Interviewer: The target is a single-stranded DNA-binding protein from an uncultured Caudovirales phage.

Target sequence: MAFKFNPNAAEDRKYVSKAGTYTATVQASKQDYLPPRADLYARITFVTSEGETVFGDLFAKPDKNGGHERLEQFLAATASDEEIKEYVAGGELEVDESFLERILARAKGRTLKVRVTERKYTKKDGTEGVAYQASFFTRLPGGPAANPF

Starting minibinder: HHLSEPERLEQEIARIIAMMRRRFGDDAEVHARKLEARNKEVAGDKEALEEALDEVLDTFKELFLRSLQ

Predicted structure:
Amino acid sequence: MAFKFNPNAAEDRKYVSKAGTYTATVQASKQDYLPPRADLYARITFVTSEGETVFGDLFAKPDKNGGHERLEQFLAATASDEEIKEYVAGGELEVDESFLERILARAKGRTLKVRVTERKYTKKDGTEGVAYQASFFTRLPGGPAANPF
Amino acid sequence: HHLSEPERLEQEIARIIAMMRRRFGDDAEVHARKLEARNKEVAGDKEALEEALDEVLDTFKELFLRSLQ
Repeated sequence: MAFKFNPNAAEDRKYVSKAGTYTATVQASKQDYLPPRADLYARITFVTSEGETVFGDLFAKPDKNGGHERLEQFLAATASDEEIKEYVAGGELEVDESFLERILARAKGRTLKVRVTERKYTKKDGTEGVAYQASFFTRLPGGPAANPF
Repeated sequence: HHLSEPERLEQEIARIIAMMRRRFGDDAEVHARKLEARNKEVAGDKEALEEALDEVLDTFKELFLRSLQ
């Protein structure tokens, strides 16, 4: 059996470079603390159906409106029906290290819709740079897929 | 004597900008200059200083998260 050699096989991981909505899988996550005030957050690594990587962040600190909109979207997008019942039955959810660890462990390997947004910024040389981030999350019509290890 | 609330906000903003420069170096410099100018522009105005503090914290956050990529 012959194969076609790919001369780019050793290249770095390809990153999402266009805003839009993607079907993606949660590949990995890491919790850490934001300076200067040590606010708890988690960075999620998503891989799209086209094999591209994009990051999204979940914050324990409430957003400017006092809520947790992105976290709630992520939970709704990645939780099984049974897990949703658990979150509802629990009333108010405390967003701490244990909670983030649990929801991210559950989400690993699951699929969802991710909306990637473009963030413009000023580079050190004064020119415009662009970063892409997973900013919004939507449940797939059939719900999150079973973790397909 | 104790600092007024606007003076405390001005000092906190300045402290965070200095930390931003120390931590991110040249990547922070364009942002730091703009934020310092805003801090001076709104000096003495508590509500505007609260907004400026939010902007400084948001900028620090963006620099930090971008540095991890």

Designer: Every structure and outcome here is a computed prediction, with no laboratory measurement behind it.

Interviewer: The first step is F60I, in the binder's third helix. What happens?

Designer: It is predicted to stabilize the complex and becomes the baseline. F60 rests against the target's loop prolines P35 and P36, while isoleucine touches only P35. The lost contact doesn't explain the gain, though a smaller hydrophobic side chain may fit this loop more comfortably.

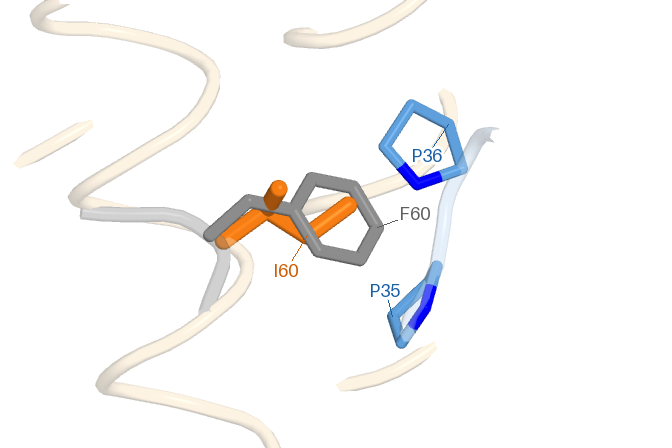
F60I beside target P35 and P36, with the old side chain gray, the new one orange and target residues blue. Only one of the repeated predictions is pictured each time, with dashes for its possible hydrogen bonds; the text counts only contacts that most of the models share.

Interviewer: What about F64V, one turn along that helix?

Designer: The prediction is a destabilized complex. F64 lies against target L34, P35 and Y41, and valine keeps the first two but loses Y41, probably for lack of reach. Several contacts elsewhere also go, including binder L57 with target R37. F64 stays.

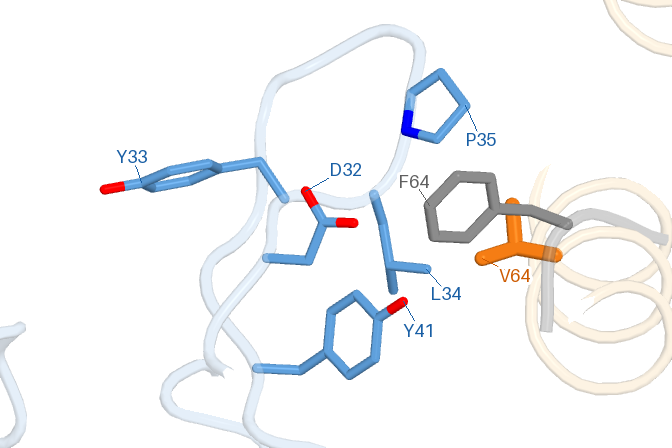
F64V with target L34, P35 and Y41.

Interviewer: And R66I, near the end of the same helix?

Designer: That is predicted to destabilize the complex greatly, so it is dropped. R66 leans on the target's strand residue Y121. With isoleucine there is no reliable binding arrangement to inspect, but arginine's long, charged side chain may suit that aromatic ring better.

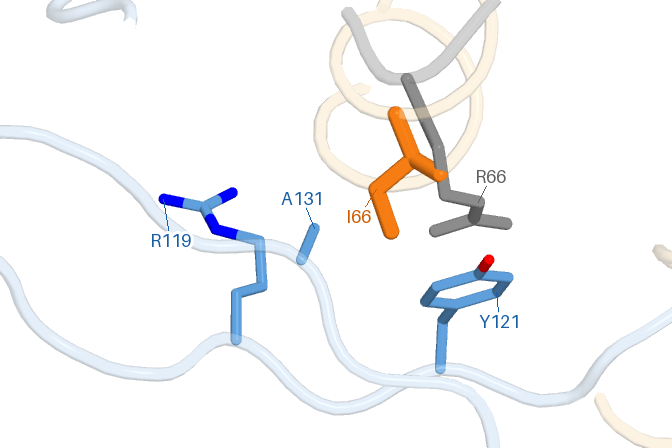
R66I with target R119, Y121 and A131.

Interviewer: How does F64I fare?

Designer: A large destabilization is predicted, and F64 is kept. The variant has no dependable placement on the target, so its contacts are unknown. Isoleucine and valine both branch close to the backbone, and I suspect that shape substitutes poorly for a flat ring beside target Y41.

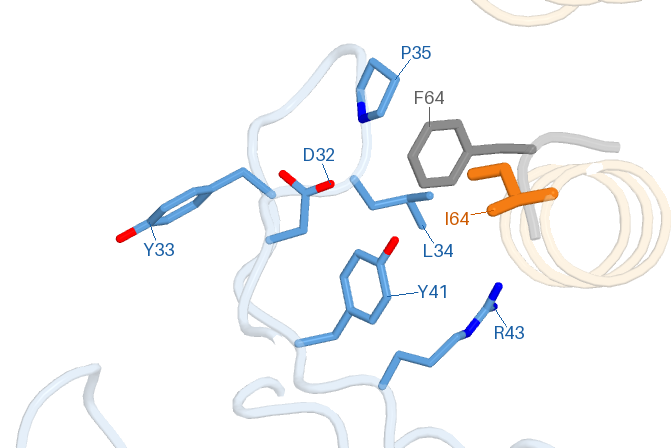
F64I with target L34, P35, Y41 and R43.

Interviewer: What does D27L do in the binder's second helix?

Designer: It is predicted to destabilize the complex severely and isn't retained. D27 only grazes the target's loop residue K124, and the leucine variant's position is too uncertain to read. Losing a negative charge near lysine might matter, but such a marginal contact hardly explains so large an effect.

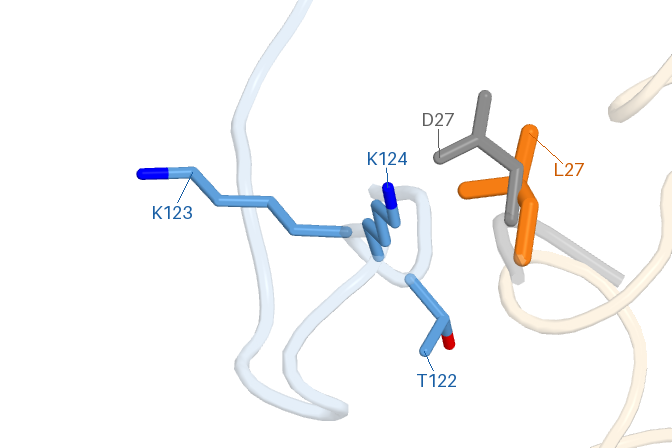
D27L with target T122, K123 and K124.

Interviewer: And D26K, next door?

Designer: This substitution is predicted to destabilize the complex, so D26 remains. Both aspartate and lysine just brush target K124. Binder D27 moves against K124, but binder H31 loses its hydrogen bond to the backbone of target T122. Placing two positive charges together may disturb this edge of the interface.

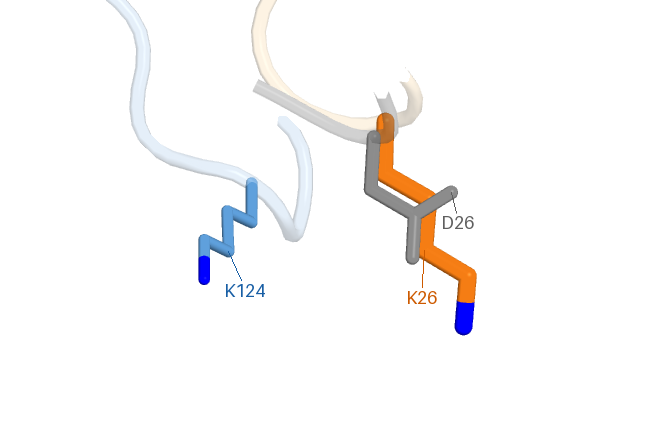
D26K with target K124.

Interviewer: What comes of R66H?

Designer: Destabilization is predicted, and the baseline keeps arginine. Histidine still sits against target Y121, so the contacts alone don't account for it. Perhaps arginine's length or positive charge adds something that a short, mostly neutral ring cannot.

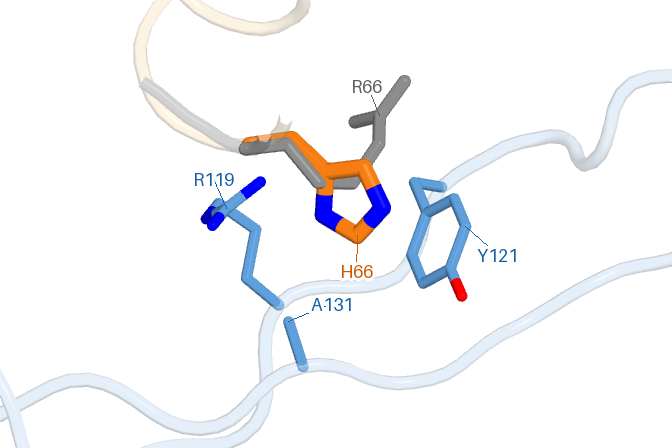
R66H with target R119, Y121 and A131.

Interviewer: How about D27S?

Designer: The complex is predicted to be destabilized, so D27 stays. Serine makes fuller contact with target K124 than aspartate does, yet the hydrogen bond from binder H31 to target T122 disappears. Both replacements at 27 remove a negative charge, which suggests the charge is useful.

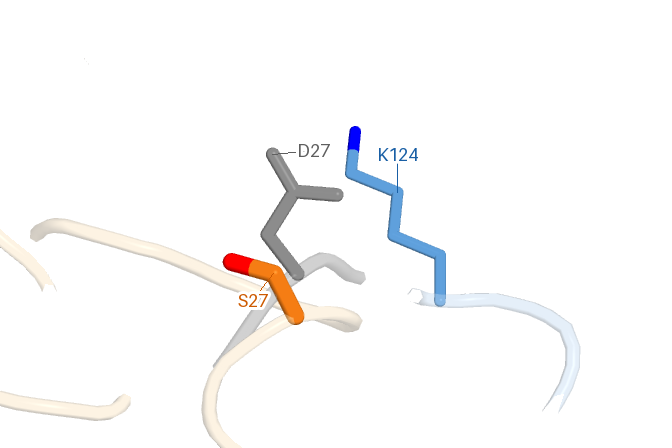
D27S with target K124.

Interviewer: And D26Y?

Designer: It is predicted to destabilize the complex and is set aside. Tyrosine settles against target K124, which aspartate scarcely reaches, but binder H31 no longer packs against target T122. I infer that extra contact with K124 is a poor trade for the acidic side chain and H31's fit.

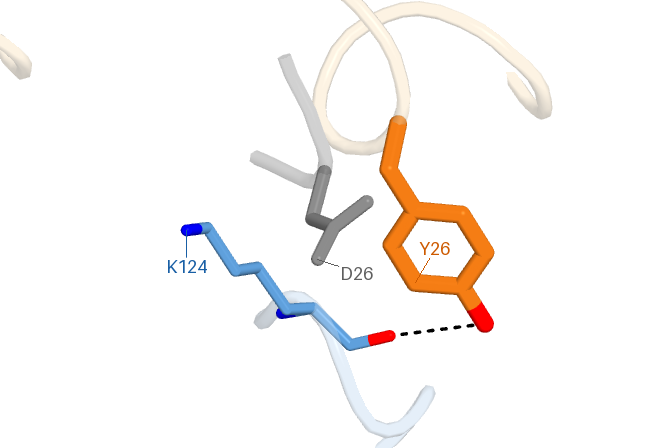
D26Y with target K124.

Interviewer: Back in the third helix, what does E62Q give?

Designer: Stabilization is predicted, and Q62 joins I60 in the baseline. E62 forms a salt bridge with the target's strand residue R119. Glutamine, similar in size but neutral, hydrogen-bonds to R119 and also lies against it. That closer fit may outweigh the lost charge pair.

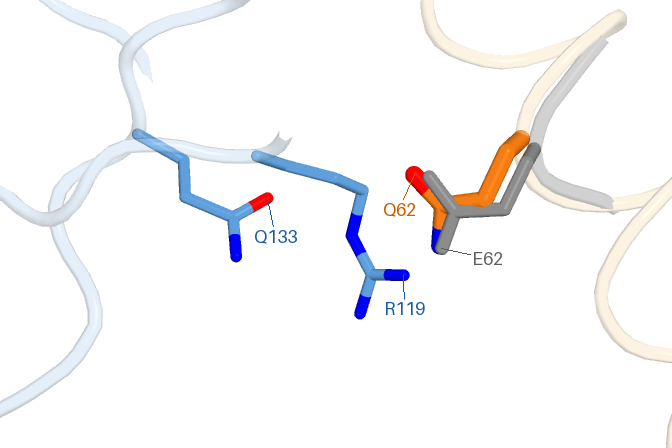
E62Q with target R119 and Q133.

Interviewer: What if that glutamine is shortened, with Q62N?

Designer: That is predicted to destabilize the complex, so Q62 stays. Asparagine preserves the hydrogen bond to target R119 but gives up the packing. Its amide is the same, so glutamine's extra carbon probably supplies the reach to do both.

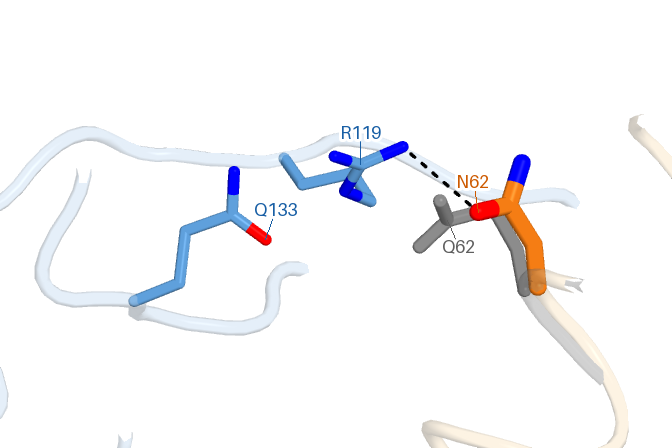
Q62N with target R119 and Q133.

Interviewer: What is the outcome of F64H?

Designer: The complex is predicted to be stabilized, and H64 enters the baseline. Histidine keeps phenylalanine's contacts with target P35 and Y41, lets go of L34, and adds a hydrogen bond to Y41. Binder L65 loses contact with target D57. Given the valine and isoleucine results, this site seems to prefer a ring, especially one with a polar partner for the tyrosine.

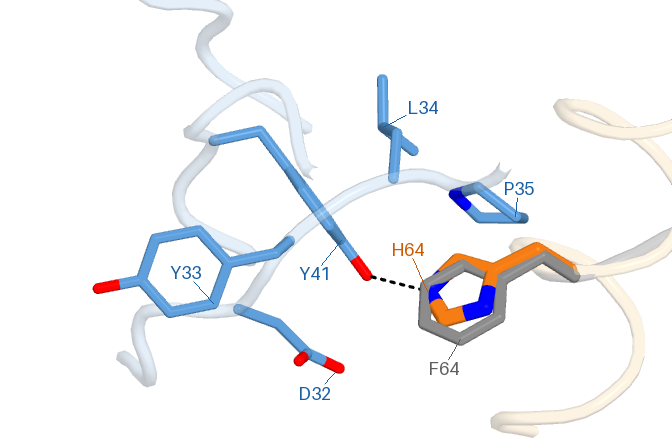
F64H with target L34, P35 and Y41.

Interviewer: And I60V?

Designer: Predicted stability is essentially unchanged, and the baseline retains I60. Valine touches target P35 just as isoleucine does. Nearby, binder H64 picks up target L34, while binder L65 trades L34 for target D57. Either compact hydrophobic residue appears sufficient.

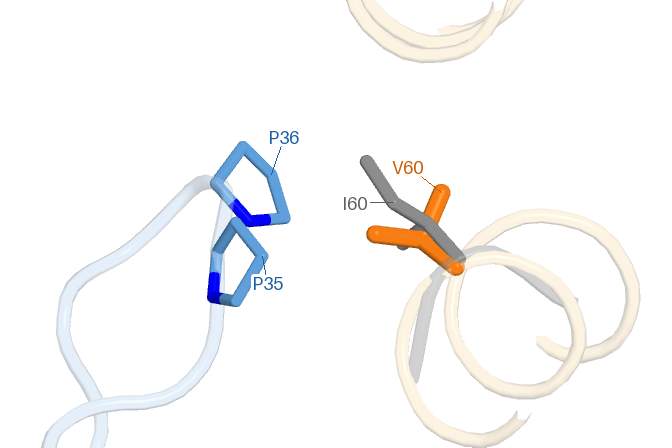
I60V with target P35 and P36.

Interviewer: What does M19F do in the binder's first helix?

Designer: It is predicted to destabilize the complex, so methionine stays. M19 touches target P36, and phenylalanine covers both P35 and P36. Binder L65 gains packing with target R43 and D57 but loses L34. The added contacts don't explain the decline, although a rigid ring may crowd the prolines, as F60 possibly does.

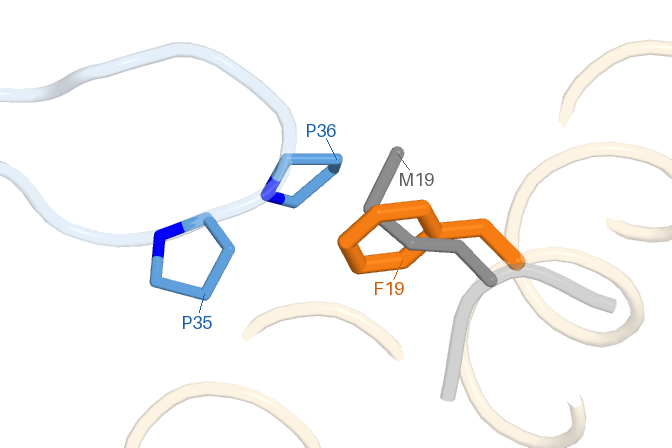
M19F with target P35 and P36.

Interviewer: And E12V, in the same helix?

Designer: Here a large destabilization is predicted, and E12 is kept. Glutamate forms a salt bridge with the target's loop residue R37, which short, uncharged valine cannot make. No trustworthy complex emerges for the variant, so blaming that lost bridge is an inference.

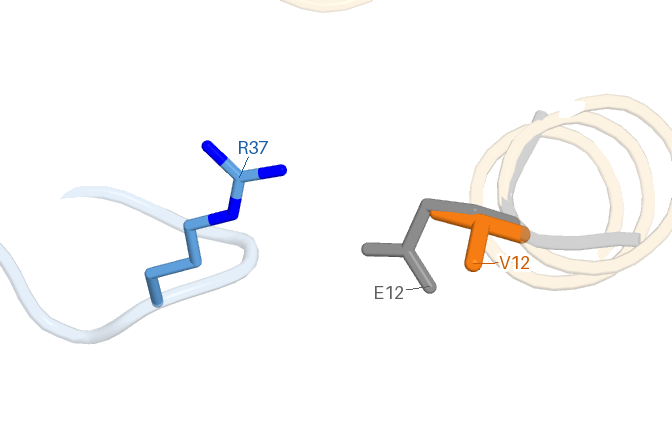
E12V laid onto the baseline's pose, with target R37.

Interviewer: What does R66I do now that the baseline includes Q62 and H64?

Designer: It is again predicted to destabilize the complex, though less drastically, and R66 stays. Isoleucine does contact target Y121, and binder Q69 gains a hydrogen bond to the backbone of target Y132. However, binder H31 loses both its packing and its hydrogen bond with target T122. Merely touching Y121 seems insufficient, as with histidine.

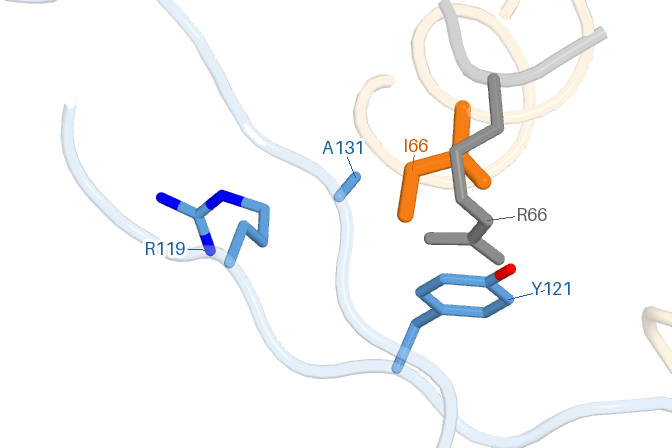
R66I with target R119, Y121 and A131.

Interviewer: Which design comes out best overall?

Designer: The one carrying F60I/E62Q/F64H. It is predicted to stabilize the complex greatly relative to the start, and its interface is modelled with confidence.

Final sequence: HHLSEPERLEQEIARIIAMMRRRFGDDAEVHARKLEARNKEVAGDKEALEEALDEVLDTIKQLHLRSLQ

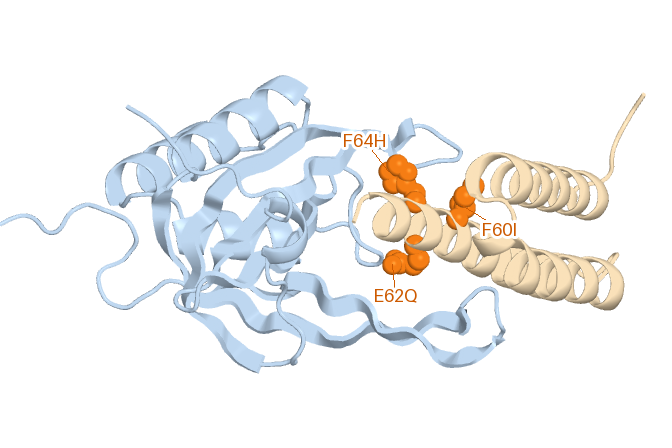
The whole final complex, with the target pale blue, the binder pale orange and side chains that differ from the start as orange spheres.

Interviewer: So what does this target want from a binder?

Designer: Around the target's P35 and P36, the predictions favor moderate hydrophobic side chains: isoleucine or valine at binder position 60 and methionine at 19. They favor histidine at 64 to pack and hydrogen-bond with target Y41, glutamine at 62 to do both with target R119, glutamate at 12 opposite target R37, and arginine at 66 against target Y121.

Binder L57, K61 and L65 add packing along the third helix, D58 pairs with target R119, and H31 holds target T122, though no substitution tests these directly. Near target K124, the predictions favor keeping binder D26 and D27.

They disfavor phenylalanine at 19 or 60, valine or isoleucine at 64, shorter replacements at 62 or 66, and valine at 12. Extra contacts deserve caution too, since several substitutions add them while loosening H31's hold on T122, and each of those is predicted to destabilize the complex.